# Designing a minibinder for an orchid Bet v I/Major latex protein

The target is a Bet v I/Major latex protein domain-containing protein from Orchidaceae.

Target sequence: MVKGSFTDESFWSVQIDRLWKARIIDGYNLLPKLLPDFISKVEIIEGDGGIGTVKKLSFTKGINGNGFVIEKIMALDRDCYLIKDTVINGGLIGPRLISYSFEHKFEKISDHSTLVKLTVEYESSDEYPLSVEEQNLLIVRMTGIMKAIEGYLHTHPTAYV

Starting binder: MRRRRLDVYLYLSSPDGDPEELLARARAFFSEALELFAENRDIDELTVEVEIEYGGRVKRRRITVERIR

A model of the two together, with the target as the first chain:
């Protein structure tokens, strides 16, 4: 069996608190509205938004993709702009991975720009680590969500202030 | 007792170049490193870090893999 991790850093032209609120605090409301062709809903199954909160993200795909992921917040530090979510069901859990998690760390670059550090940690079900293509699919999904939020915040200057 | 490690660092820079080409080269480099790890079972840990500089910005990608024995 193999443990692996991979990281990605991305730059967003948005003030850090606006990005944090939109993506992390209110993302369960905002994401289905911004990406209705991709995310059909995000449900809070258990918890109040803090550590231990369980969320189910359901994907919209009417062709072959009626999948979902169930995530649990394992770490949340609003002062450090840090969140870690572990996938506990759905997604790649099962034949591909035993476990995997997403850590997001936001850092202020300027009054109008933010660096987001993504770390994915996983344990493979077999002896094969995630391929670069598999890793890239996860990264592109996460950065695609961030790109949609960035666009929304640019066209709505009073949102999440 | 002692684990065998492969640590690799690559810096790619193109101030006026094509960022898509730099990303493709980084992806190919990671794939080759992962293949080397898979082909050499006596390597216990792999760390690959790529730093890409384009348009005055720096982007870092890091992969780690560890065998569970």
């Amino acid at each position: 069996m193999v443990k692996g991790s991979f990281t990605d850093e991305s730059f967003w032209s948005v003030q850090i608190d606006r990005l944090w609120k939109a993506r992390i605090i209110d993302g369960y409301n905002l994401l289905p509205k911004l990406l209705p062709d991709f995310i059909s809903k995000v449900e809070i199954i258990e918890g109040d938004g803090g550590i231990g909160t369980v969320k189910k993200l359901s994907f919209t795909k009417g062709i072959n993709g009626n999948g979902f992921v169930i995530e649990k917040i394992m770490a949340l530090d609003r002062d450090c702009y840090l969140i870690k979510d572990t996938v506990i069901n759905g997604g790649l859990i099962g034949p591909r991975l035993i476990s995997y998690s997403f850590e997001h760390k936001f850092e202020k670059i300027s009054d109008h720009s933010t660096l987001v550090k993504l770390t994915v940690e996983y344990e493979s079900s077999d002896e094969y680590p995630l391929s670069v293509e598999e890793q890239n699919l996860l990264i592109v999904r996460m950065t695609g969500i961030m790109k949609a939020i960035e666009g929304y915040l640019h066209t709505h200057p009073t949102a999440y202030v | 007792m002692r684990r065998r490690r492969l640590d690799v660092y690559l810096y790619l820079s193109s101030p006026d170049g094509d960022p898509e080409e730099l990303l493709a080269r980084a992806r190919a480099f990671f794939s080759e490193a992962l293949e080397l790890f898979a082909e050499n079972r006596d390597i216990d840990e792999l760390t690959v870090e790529v730093e890409i500089e384009y348009g005055g910005r720096v982007k870092r990608r890091r992969i780690t893999v560890e065998r569970i024995r």

All structures and binding changes here are computer predictions, with none measured at the bench.

## The paired strands

What happens with serine in place of Arg62? This residue, in the binder's third strand, rests against target Thr7 and shares backbone hydrogen bonds with it. Predicted binding is unchanged. Serine keeps the backbone pairing and adds a hydrogen bond of its own to Thr7, so the long arginine seems dispensable. We keep the starting design as the parent sequence, which is replaced only when a trial outranks it.

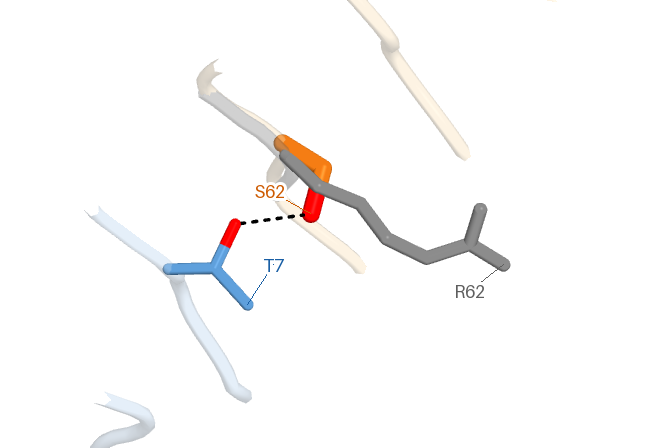
Serine in place of Arg62 beside target Thr7, with the old side chain gray, the new one orange and the target blue. The close-ups each come from a single predicted structure, whose polar contacts are dashed; the text counts only contacts that most of the models share.

Further along that strand, binder Glu66 pairs with the backbone of target Lys3, so what would glutamine do there? The design ranks about the same. The backbone bond persists, and the negative charge apparently adds little.

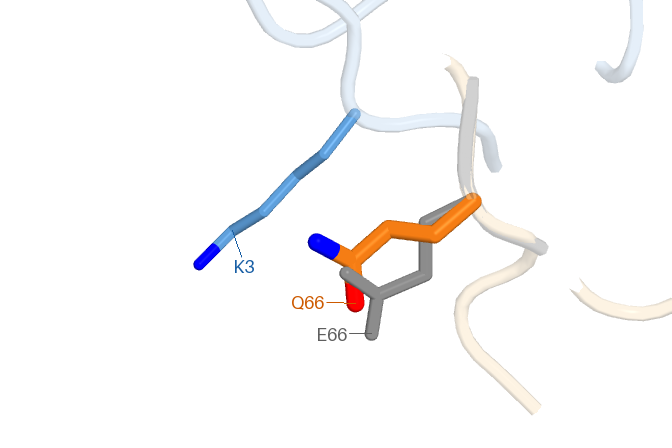
Glutamine in place of Glu66, with target Lys3.

## The first helix and the neighboring strand

Leu34, in the binder's first helix, leans on Pro129 in a target loop; how does alanine fare in its place? Predicted binding is sharply reduced. Alanine makes no lasting contact with the target, which suggests that a larger hydrophobic side chain is needed to span the gap.

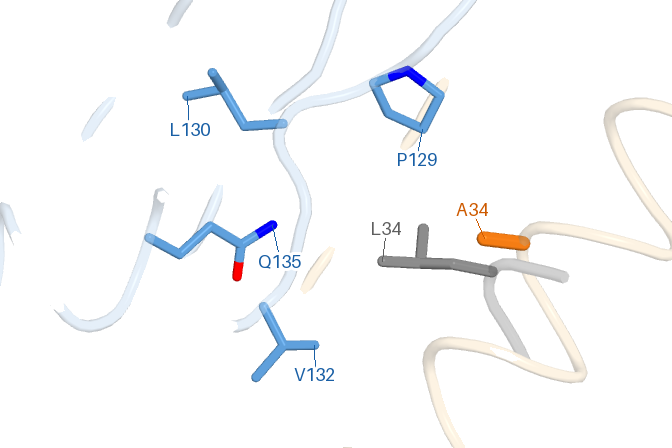
Alanine in place of Leu34, with target Pro129, Leu130, Val132 and Gln135.

What about tyrosine in place of Ile63, a third-strand residue lying against Gln135 of a target helix? This ranks far worse. Tyrosine still meets Gln135 and also reaches target Phe6, but its rigid ring may fit poorly between the target's strand and helix.

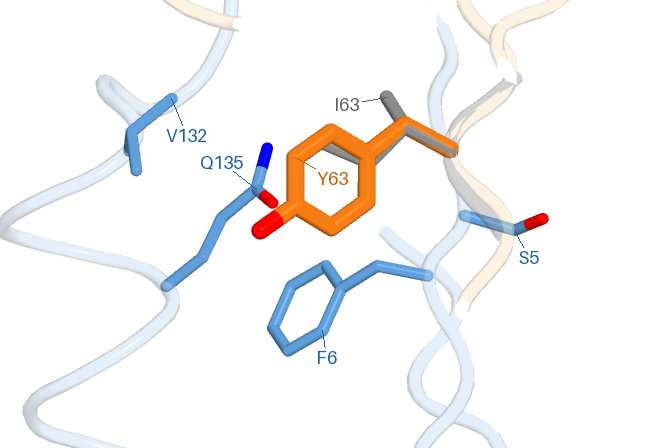
Tyrosine in place of Ile63, with target Ser5, Phe6, Val132 and Gln135.

Phe30, in the binder's first helix, only grazes target Val132, so what follows if glutamate takes its place? Predicted binding is improved, and Glu30 enters the parent sequence. It too only skims Val132. Elsewhere, binder Arg60 gains a backbone hydrogen bond to target Glu9, while binder Arg61 lies less closely against target Asp8. The local contacts don't explain the gain, though a polar side chain may suit this peripheral spot better than a ring.

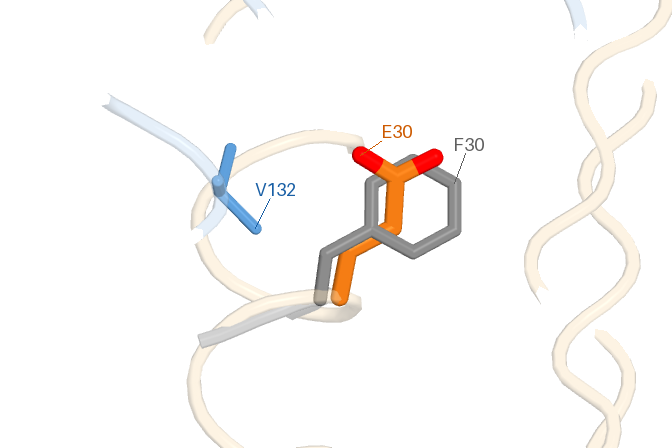
Glutamate in place of Phe30, with target Val132.

## Around target Phe11 and Pro129

In the binder's third strand, Arg57 lies against target Phe11; what does phenylalanine do in its place? The ranking holds level. The new ring finds no stable partner, and binder Arg60 loses its bond to target Glu9. New contacts between the binder's helix and target Pro129 and Ser131 may compensate.

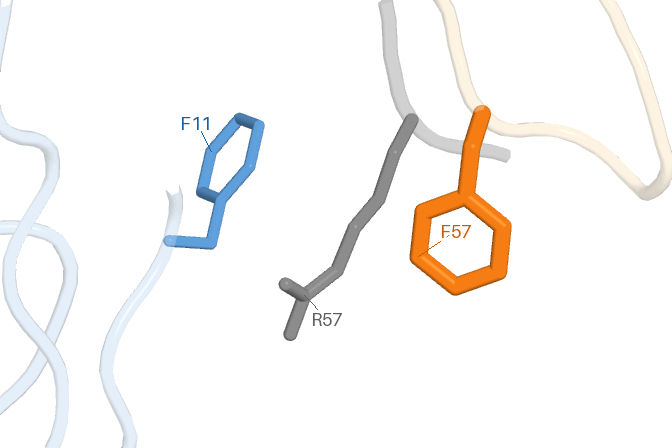
Phenylalanine in place of Arg57, with target Phe11.

Nearby, binder Lys59 forms a salt bridge with target Asp8 and a hydrogen bond to the backbone of Glu9, so what should we expect from histidine? Predicted binding is unchanged. Histidine gives up both interactions and settles against target Phe11, apparently an even trade.

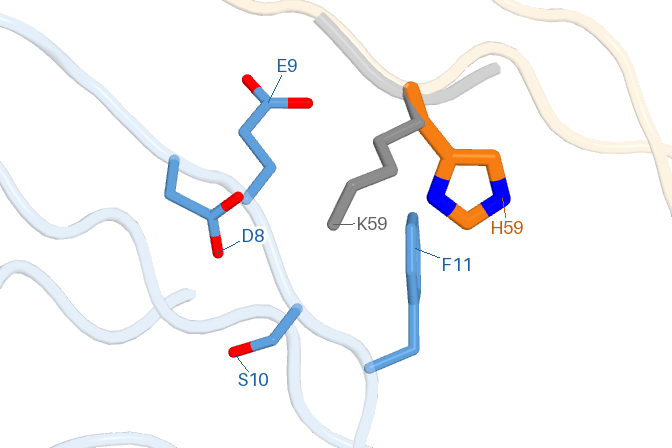
Histidine in place of Lys59, with target Asp8, Glu9, Ser10 and Phe11.

How does isoleucine compare with binder Leu34, the helix residue resting on target Pro129? The two rank about equally, and leucine stays. Isoleucine only brushes Pro129 and its neighbors, while binder Arg67 gains a salt bridge to target Glu127. Given the alanine result, hydrophobic bulk seems to matter more here than exact shape.

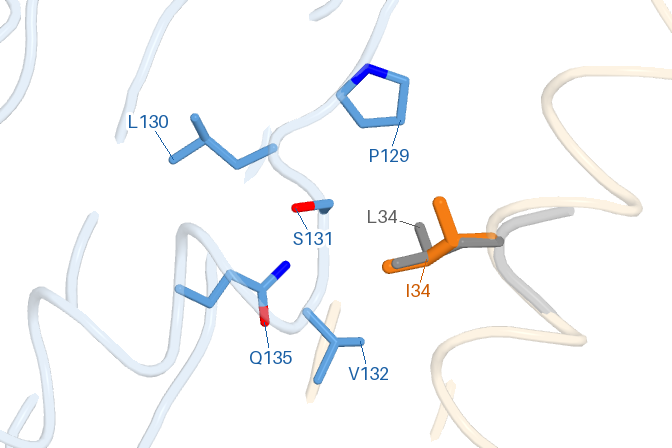
Isoleucine in place of Leu34, with target Pro129, Leu130, Ser131, Val132 and Gln135.

And phenylalanine in place of Ile63, the binder's contact with target Gln135? Predicted binding is reduced. The ring meets target Phe6 instead, and binder Arg27 and Arg60 lose their hydrogen bonds to target Asn136 and Glu9. Since tyrosine also ranks worse, the likely trouble is the bulky ring they share.

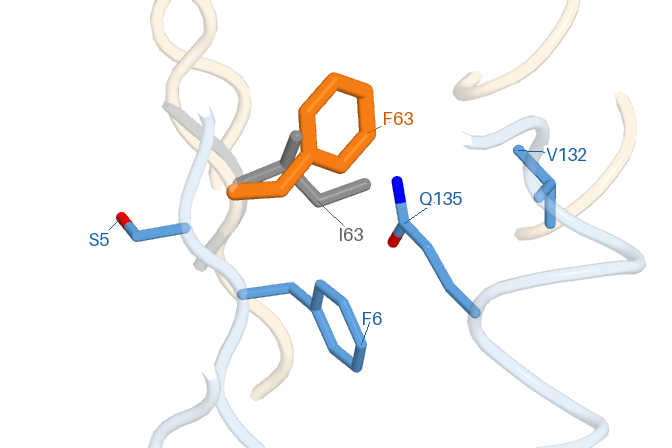
Phenylalanine in place of Ile63, with target Ser5, Phe6, Val132 and Gln135.

What comes of tyrosine in place of Lys59, the binder's link to target Asp8 and the Glu9 backbone? The design ranks better, so Tyr59 joins Glu30 in the parent sequence. Tyrosine exchanges those polar bonds for contact with target Phe11, and binder Leu34 now also reaches target Ser131. Histidine makes the same exchange without a gain, so tyrosine's larger ring plausibly covers Phe11 more effectively.

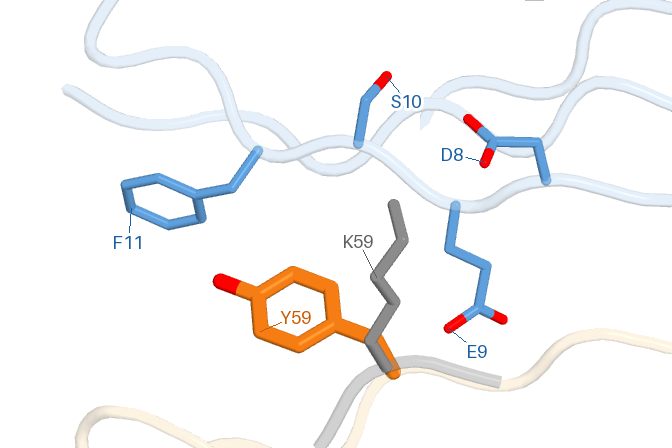
Tyrosine in place of Lys59, with target Asp8, Glu9, Ser10 and Phe11.

## The helix face and its surroundings

Ala38, in the binder's first helix, has no consistent contact with the target; what does isoleucine do there? Predicted binding is unchanged. Isoleucine reaches target Tyr128 and Pro129, so added contact does not guarantee a better ranking.

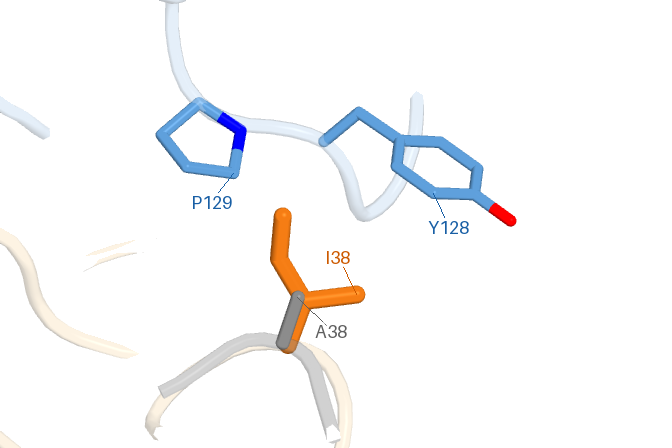
Isoleucine in place of Ala38, with target Tyr128 and Pro129.

Binder Glu30 lies just within reach of target Val132, so how does tyrosine fare in its place? It ranks worse. Tyrosine sits more firmly on Val132, but binder Arg61 trades its salt bridge with target Asp8 for hydrogen bonds to Gln135 and Asn136, and Arg60's bond to target Glu9 disappears. That bond is also absent with Phe30, so a ring here may nudge the binder away from its preferred strand pairing.

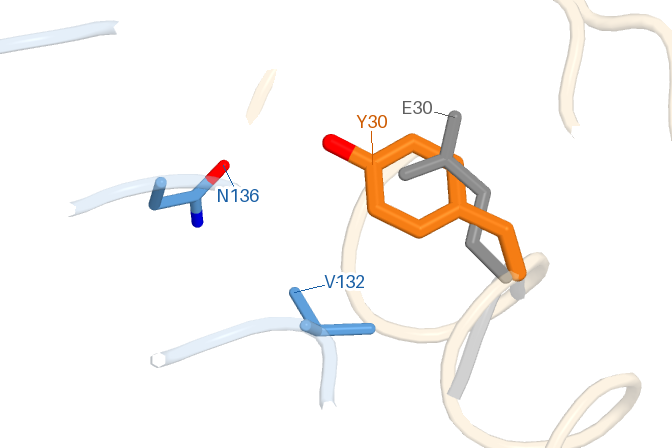
Tyrosine in place of Glu30, with target Val132 and Asn136.

What about proline in place of Arg5, which sits in the binder's first strand, clear of the target? The ranking hardly moves. Proline makes no contact either. It often disrupts strands, but seems tolerated this close to the start of the chain.

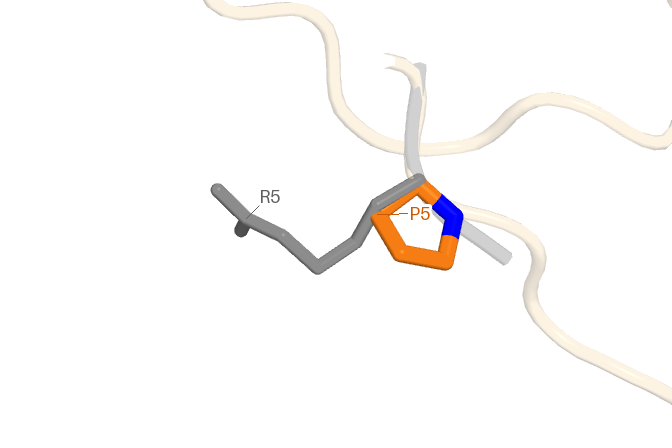
Proline in place of Arg5, with no target residue near enough to draw.

Val65, in the binder's third strand, nestles against target Val2 and Pro129; what happens with alanine? Predicted binding is unchanged. Alanine touches them only lightly, but binder Phe37 now meets both and may make up the difference.

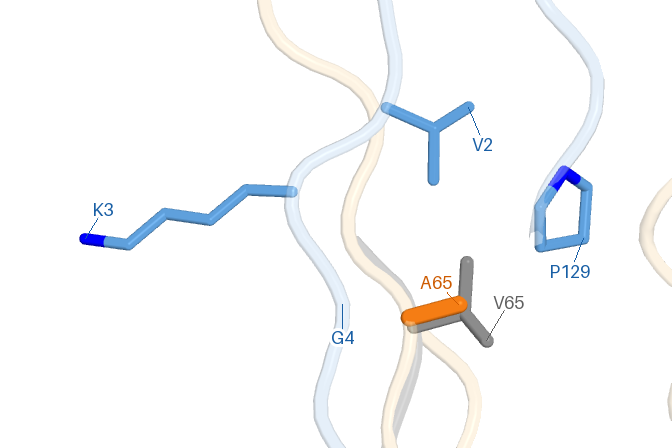
Alanine in place of Val65, with target Val2, Lys3, Gly4 and Pro129.

How does glycine do in place of Ser31, a binder helix residue in faint contact with target Val132? It ranks on a par with the parent sequence. The contact remains faint, suggesting that serine's side chain contributes little.

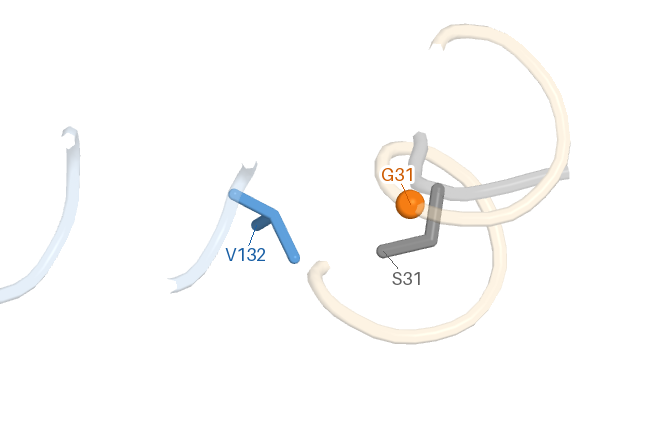
Glycine in place of Ser31, with target Val132.

## The strand pairing at target Thr7 and Glu9

Binder Arg62 pairs with the backbone of target Thr7, so what would tryptophan do there? Predicted binding is reduced. Tryptophan keeps the pairing and lies against Thr7, but binder Thr64 loses its side-chain hydrogen bond to target Ser5. With serine tolerated earlier, the broad ring may be crowding this surface.

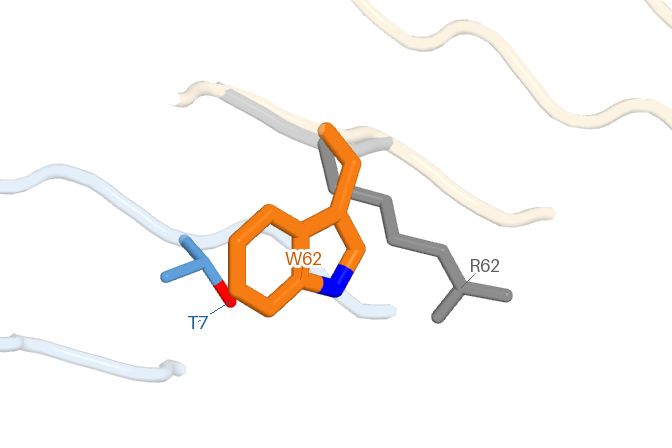
Tryptophan in place of Arg62, with target Thr7.

What of glutamine in place of binder Arg60, whose backbone bonds to target Glu9? The design ranks about the same, and arginine stays. The hydrogen bond survives, as expected of one made by the backbone.

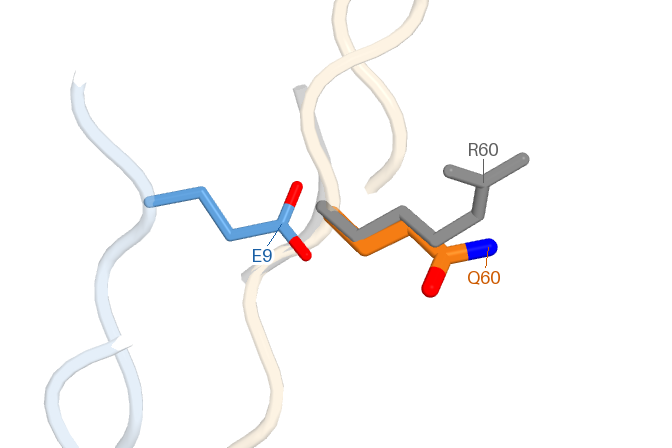
Glutamine in place of Arg60, with target Glu9.

## The interface as a whole

The best design carries two substitutions, glutamate in place of Phe30 and tyrosine in place of Lys59. It ranks far better than the start, and its interface is predicted with confidence.

Final binder: MRRRRLDVYLYLSSPDGDPEELLARARAFESEALELFAENRDIDELTVEVEIEYGGRVYRRRITVERIR

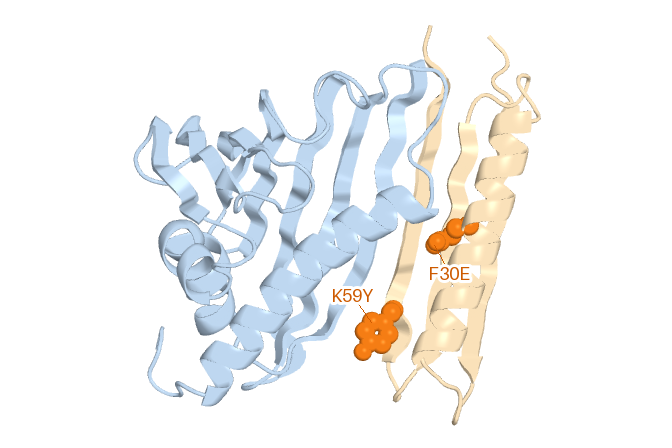
The final complex, with the target pale blue, the binder pale orange and the substituted side chains as orange spheres.

So what does this target want? The predictions favor a binder strand running alongside the target's first strand, with binder positions 60, 62, 64, 66 and 68 bonding through their backbones to target Glu9, Thr7, Ser5, Lys3 and Met1. Positions 60, 62 and 66 accept other polar side chains. The final model also keeps polar links from binder Thr64, Arg61 and Arg27 to target Ser5, Asp8 and Asn136, though no trial substitutes those residues.

Among side chains, the predictions favor tyrosine at binder position 59 against target Phe11, leucine or isoleucine at 34 by target Pro129, a compact isoleucine at 63, and glutamate at 30. They disfavor shrinking position 34 to alanine, placing tryptophan at 62, and putting phenylalanine or tyrosine at 30 or 63, even where the ring touches more of the target.